The target was a DNA-binding helix-turn-helix protein from Peptostreptococcaceae, possibly just one domain of it. Its site was a patch of strands and loops, rich in nonpolar side chains.

Target sequence: MLGERIRNFRKNKSITLQQLSDETGLSIGYISQIERNLVDPSLSSLRKISKSLDIPTYLLMETEKYSDDLTTKSGDVIMMKQPNSTVEYHLLTPMPNETFIPKSLAIKFFLDPKSCDGDFPVIHESEEIVMLEKGEVIIHLPDEDIKLSVGDTTIIKSNIPHIIENLTDDIAIGLSIFTPAIWKFPFSK

The 66-residue starting binder: DEYILRVAFSRDGNGDIKYVFVFRYRRDGDVLRLVSITMYPVDDLDLPPDVTDDDLERFVRRFLRR

Here is the predicted structure of the unmutated complex.
């Protein structure tokens, strides 16, 4: 329920009712009533609460537990693509929630023929395991190029610049597993 | 805290955008250092009801500067 969700997020961040009251301008009594499901907050109050907790408002408004499931069904995969990009990503691991924050992020990438996964090499803190399922790719590293064919797996160490290229006429499909996950949680400013 | 922002979208089965993902990078020469990925439900962005796909990226970039 909504009140329980607010209380759980507040306590998980070690925020007191007084602190939440100070930041939102809502009284301690009102917040306490909301957390106990004794009063329904206005949308304005709910947005103030979510901003103070540094979480997206939708995490408070969901009526179903949709990230308690540890299994991502193929029909429920969140797809992510930049406009005009030659790469699409499918998110395979569950999104973080109030009760579980995965330590790893797994994605499936779909890299168009004759393209790269970005305009510039990228660095990230996470180690990245790459396994190729279809086609072939070349991973460009500072000191070497790594060619992956179907079934090949490699690991890109932390903070090593890399860019993944598909030089073929066919789509390349693979998996990337990031450890630690690259999500910044809680979400929002 | 100057970032290079890249915006990605998730669409539902009807083609409607449901989520916006913001990749924040810092440039280091010809390399981009990924700092964070943040997800926003599209409803939290206070978008005008008639915003187009081309306008959405621009609108999201303005939202993120607030």
């Amino acid at each position: 329920m909504l009140g329980e969700r607010i209380r759980n997020f507040r306590k998980n961040k070690s925020i007191t009712l007084q602190q939440l009251s100070d930041e939102t301008g809502l009284s301690i009594g009102y917040i306490s009533q909301i957390e106990r499901n004794l009063v329904d907050p206005s949308l304005s109050s709910l947005r103030k609460i979510s901003k103070s907790l540094d979480i997206p408002t939708y995490l408070l408004m969901e009526t179903e537990k949709y990230s308690d499931d540890l299994t991502t069904k193929s029909g429920d995969v969140i797809m992510m693509k930049q406009p005009n990009s030659t790469v699409e990503y499918h998110l395979l691991t569950p999104m973080p929630n109030e009760t579980f924050i995965p330590k790893s992020l797994a994605i499936k990438f779909f890299l168009d023929p004759k393209s790269c996964d970005g305009d510039f090499p990228v660095i990230h803190e996470s180690e990245e395991i790459v396994m190729l399922e279809k086609g072939e790719v070349i991973i460009h590293l500072p000191d070497e190029d790594i060619k992956l064919s179907v079934g090949d797996t490699t690991i890109i160490k932390s903070n090593i610049p890399h860019i993944i290229e598909n030089l073929t006429d066919d789509i390349a499909i693979g998996l990337s597993i990031f450890t630690p996950a690259i999500w910044k949680f809680p979400f929002s400013k | 805290d100057e970032y290079i922002l890249r915006v990605a979208f998730s669409r539902d089965g009807n083609g409607d955008i449901k989520y916006v993902f913001v990749f924040r990078y810092r440039r280091d020469g010809d390399v981009l250092r990924l700092v964070s990925i943040t997800m926003y439900p599209v409803d939290d962005l206070d978008l005008p009801p008639d915003v187009t796909d081309d306008d959405l990226e621009r609108f999201v970039r303005r939202f993120l500067r607030r």

Nothing here was measured: the structures were computed, and each mutation's effect was inferred from the predicted interface. Each variant was built on and compared with the baseline, the best design so far.

F9W/L64F changed binder F9, which touched target P83 and made a backbone hydrogen bond to target K81, and helical L64, whose backbone bonded to target K189. The predicted classification was affinity-neutral. W9 kept both contacts, so the larger ring apparently added little, and F64 gave up the K189 bond without evident cost.

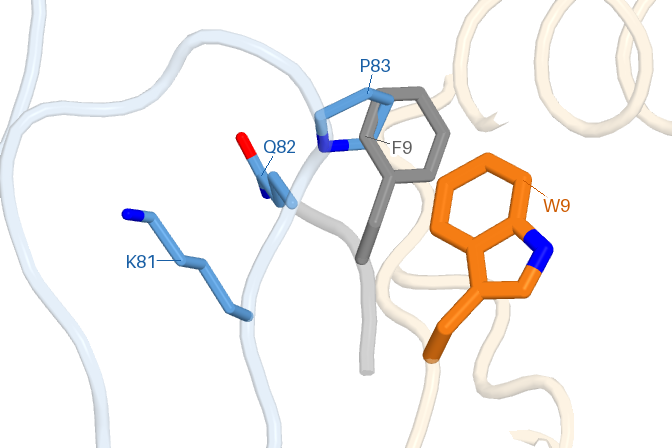
F9W beside target K81, Q82 and P83, with the old side chain gray, the new one orange and the target's residues blue. Only one of the repeated predictions is pictured each time, with dashes for its possible hydrogen bonds; the text goes by what most predictions agree on, which may be fewer bonds.

Y19F/R33Q altered Y19, hydrogen-bonded to target Y66, and R33, which lay against target I123 and bonded to N159. The binder was predicted to hold on about as tightly as the baseline. Both bonds disappeared while Q33 stayed on I123, suggesting that neither was essential.

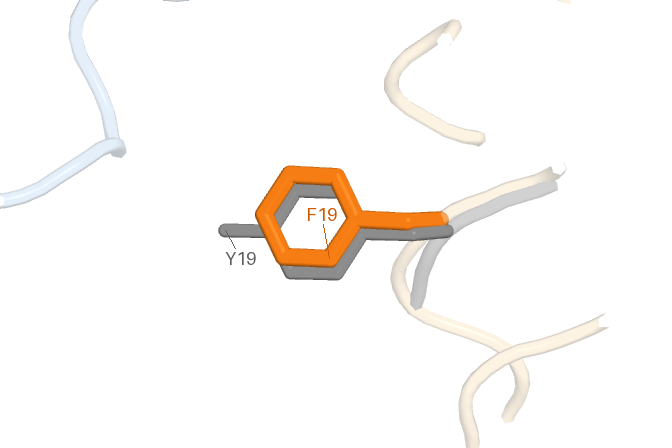
Y19F, with the old binder laid onto the new pose and no target residue near enough to draw.

F21L/Y25G/L64A shrank three side chains. F21 had nestled among target I78, M80, L91 and W183, Y25 had touched V122, and L64 had the K189 bond. The combination was predicted to disfavor binding strongly, and no reliable pose emerged. Leucine may have underfilled the hydrophobic patch, or glycine may have weakened the second strand, but the causes could not be separated.

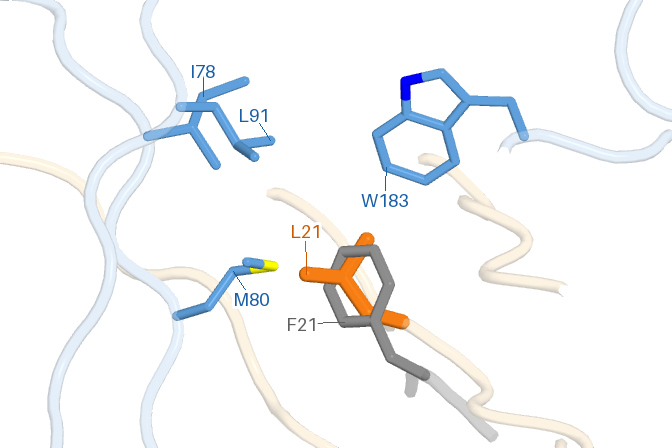
F21L with target I78, M80, L91 and W183.

V7H/P41F/D44Q involved V7, which grazed target Q82 and P83, P41, which rested on target Y58, and D44, which grazed Y58. It was classed as neutral for predicted affinity. The pose shifted, bringing H7 to target P83, F41 to K65 and Q44 to Y58 and F187, while binder R6 formed a salt bridge with target D119. These contacts may merely have replaced the old ones.

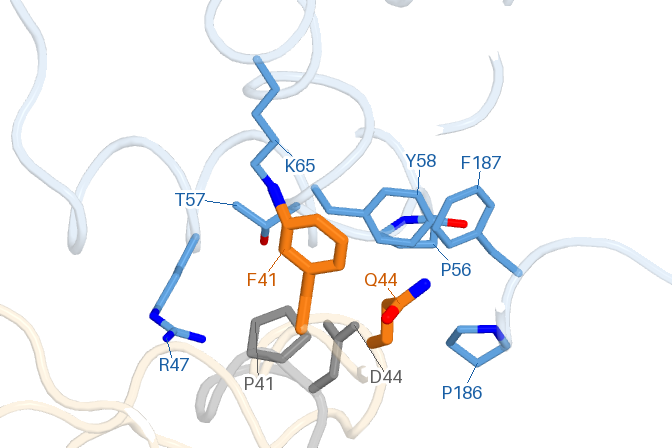
D44Q and P41F near target Y58, K65 and F187.

In F23I/V31I/E57A, binder F23 had covered target M80, V31 had met P121, I123 and P161, and E57 had no stable partner. The modelled grip was about as tight as the baseline's. I23 left M80 and I31 kept I123 and P161, so the ring at 23 seemed dispensable.

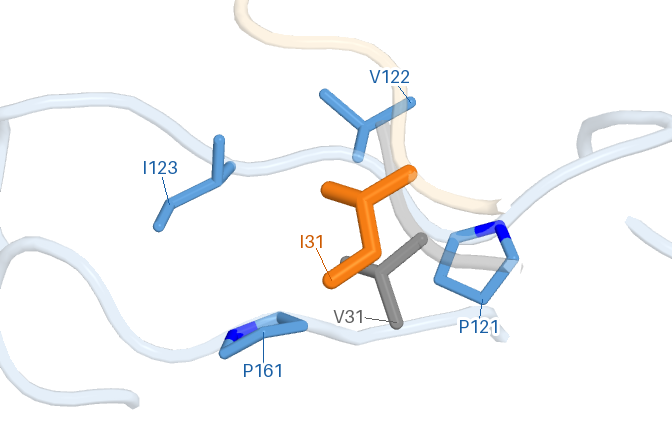
V31I with target P121, V122, I123 and P161.

R6Q/E57R/L64R replaced R6, which skimmed target Q82 and D119, along with E57 and L64. It was predicted to disfavor binding and gave no trustworthy pose. Extra positive charge might have disturbed the binder's arginine-rich helix, though no contacts were available to support that.

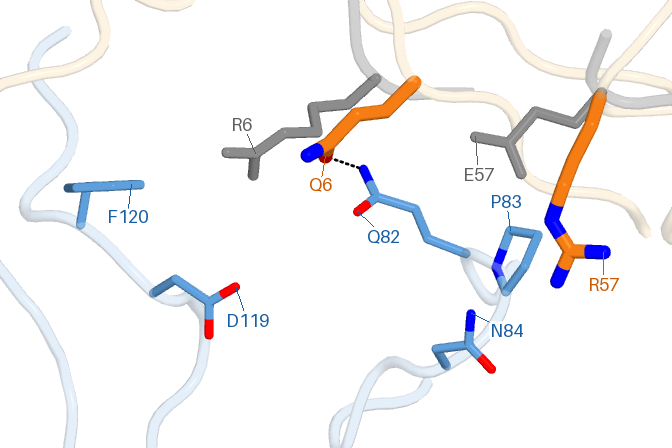
R6Q and E57R near target Q82, P83 and D119.

S10G/I37T changed S10, hydrogen-bonded to the backbone of target M79, and I37, which leaned on target I182 and W183. The predicted class was strongly affinity-enhancing, and this became the baseline. The pose shifted: G10 only brushed target residues 78–80, T37 stayed on W183, and binder Y25 left V122. Binder R11 gained a backbone bond with M79, K18 reached I78 and R6 reached Q82. Removing serine's side chain may have let the first strand pair further along the target, although neither mutation was tested alone.

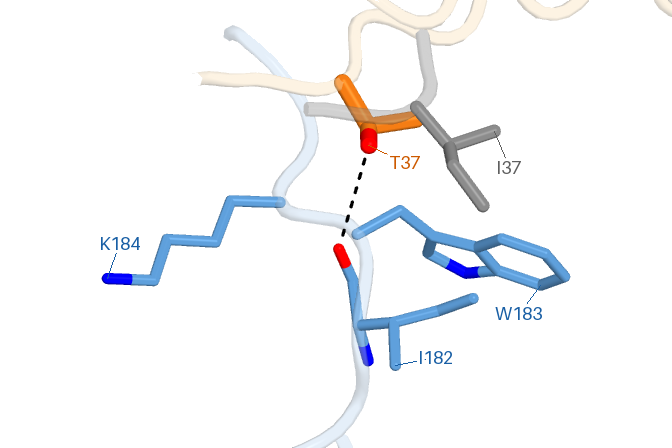
I37T beside target I182, W183 and K184.

G10L/G13E/D30E altered three lightly engaged residues: G10, G13 near target V77 and M79, and D30 near F120 and P121. The binder was expected to hold on more loosely than the baseline. L10 pressed against target I78 and M80, but binder K18 and Y19 lost I78, and E13 approached target D76. Crowding at 10 and repulsion between the acids were both plausible causes.

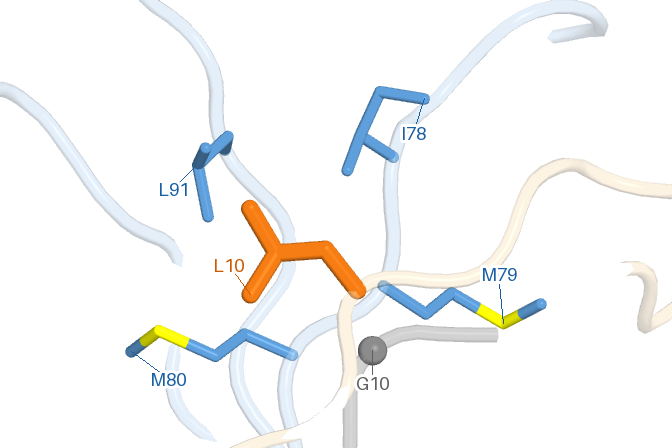
G10L with target I78, M79, M80 and L91.

V7I/F9L/D12N changed V7, still marginal, F9 on target P83, and D12, which skirted target residues 77–79. The prediction was binding-neutral. I7 and N12 stayed peripheral, and L9 lost P83 but kept its bond to K81. As with tryptophan, the backbone seemed to matter more than the side chain at 9.

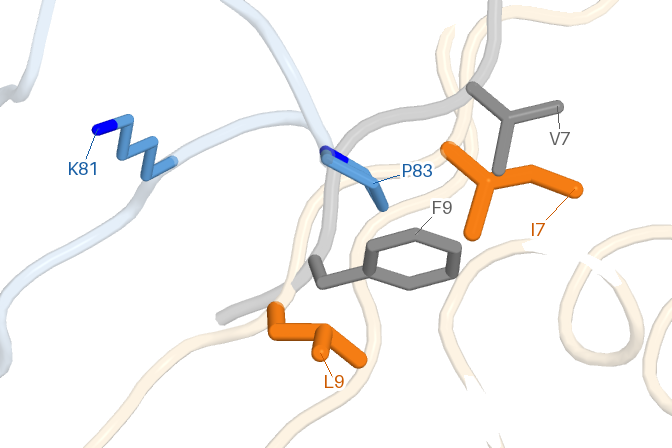
F9L and V7I beside target K81 and P83.

A8G/V31I/M39I concerned A8, against target M80, K81 and Q82, V31, now on P121 and I123, and M39, now on M95 and F185. Its computed classification was affinity-neutral. G8 largely withdrew, whereas I31 added P161 and I39 added W183 and a backbone bond to K184. Gains and losses may have cancelled.

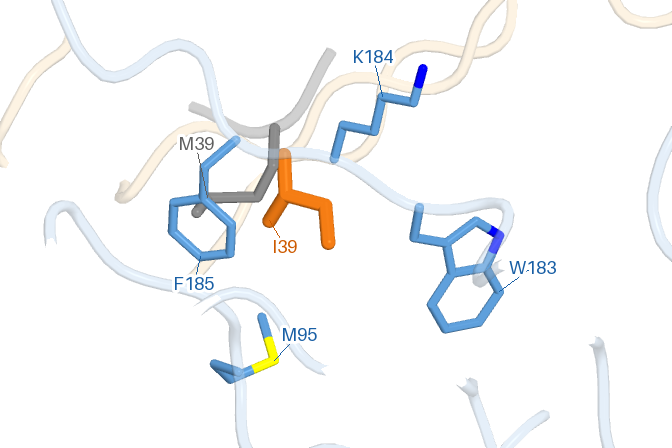
M39I with target M95, W183, K184 and F185.

V7I/F23M/T37I changed the marginal V7, F23 on target M80, and T37 on W183. The binder was predicted to cling about as tightly as the baseline. M23 touched M80 and Q82, and I37 kept W183 and added a backbone bond to K184. Tolerance of the restored isoleucine hinted, without proof, that S10G had driven the earlier gain.

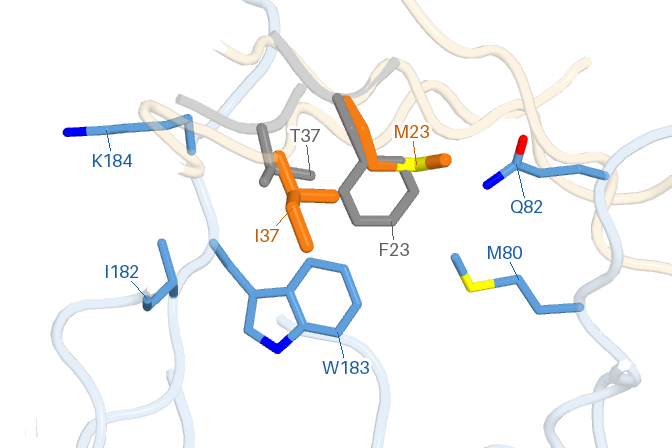
T37I and F23M near target M80, Q82, I182 and W183.

V7L/R11L/E57M replaced V7, R11 with its backbone bond to target M79, and E57, now grazing P83. It was predicted to disfavor binding. L11 kept the bond and added side-chain contact with M79, L7 stayed marginal, M57 had no lasting partner, and binder R6 lost Q82. These small changes did not clearly explain the decline.

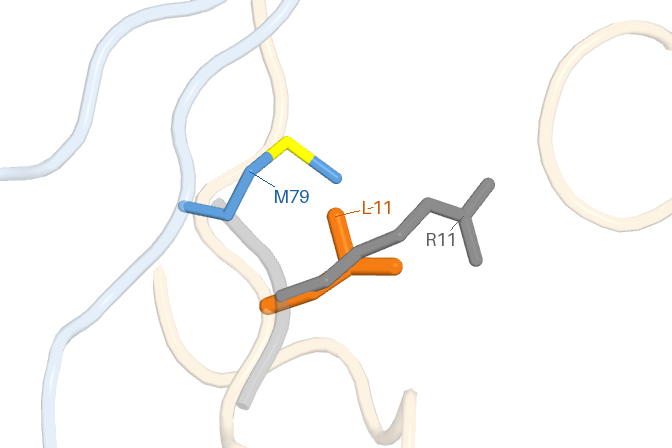
R11L beside target M79.

V7I/I17L/M39I combined V7, loop residue I17, which had no regular target contact, and M39 on target M95 and F185. It was classed as affinity-enhancing in the prediction and became the baseline. I39 lay against M95, P96 and W183, while the contacts at 7 and 17 were unchanged. A branched side chain may have suited that nonpolar patch, but M39I and V7I had both appeared in neutral variants, so an indirect effect of L17 was also possible.

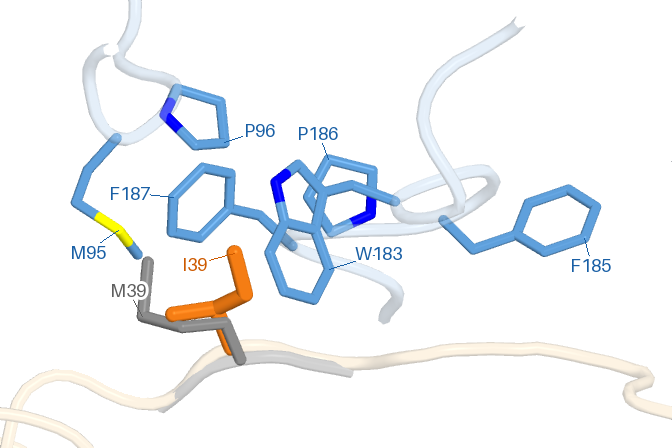
M39I with target M95, P96, W183 and F185.

G10K/D30H/L32Q changed the lightly engaged G10 and D30, plus L32, which sat on target F120 and made backbone bonds to P121 and I123. The binder was expected to hold on far more loosely than the baseline, and no dependable pose was found. Lysine may have crowded position 10, as suspected for leucine, and polar glutamine was probably a poor partner for F120.

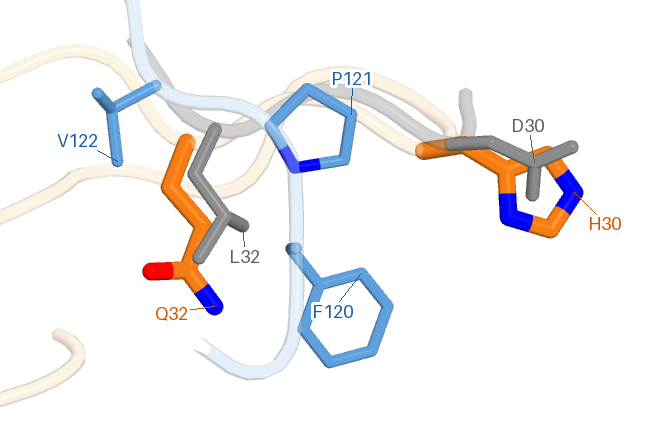
L32Q and D30H beside target F120, P121 and V122.

R11W/Y19F altered R11, still paired with target M79, and Y19, now on I78 and M95. It was predicted to be binding-neutral. W11 kept the backbone bond, and F19 kept both contacts and added Y66, again suggesting that the hydroxyl was unnecessary.

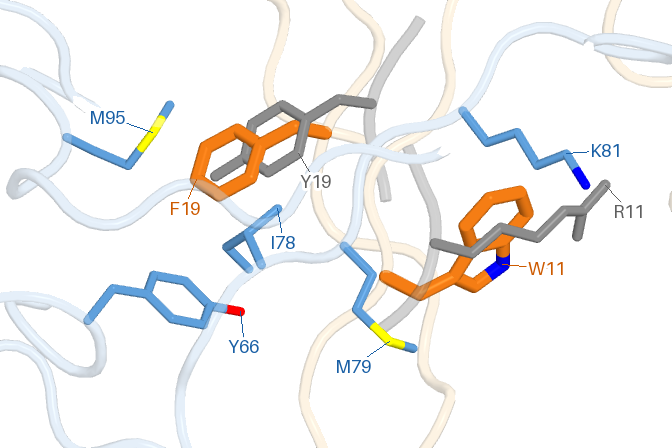
Y19F and R11W near target Y66, I78, M79 and M95.

The best design overall carried V7I/S10G/I17L/I37T/M39I. It had a confidently modelled interface and far better predicted binding than the start.

Final sequence: DEYILRIAFGRDGNGDLKYVFVFRYRRDGDVLRLVSTTIYPVDDLDLPPDVTDDDLERFVRRFLRR

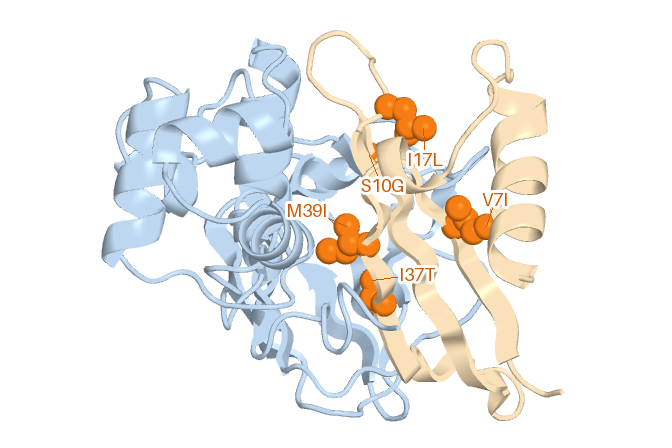
The final complex, with the target pale blue, the binder pale orange and the side chains that differ from the start as orange spheres.

The predictions favored a binder that paired backbones with this target in two places: binder 9 and 11 with target K81 and M79, and binder 32 and 34 with target P121 and I123. Glycine was the preferred residue at 10, while 9 and 11 accepted varied side chains.

Between those pairings, the favored designs covered nonpolar surface. They kept phenylalanine at 21 against target M80, L91, M95 and W183, an aromatic at 19 on I78, leucine at 32 on F120, and leucine at 34 on H124 and I182. Position 31 took valine or isoleucine, 37 took threonine or isoleucine, and the best design had isoleucine at 39.

Although they came from combined mutations, the predictions argued against bulk at 10, a smaller residue at 21, a polar one at 32, an acid near target D76, and more arginine in the helix.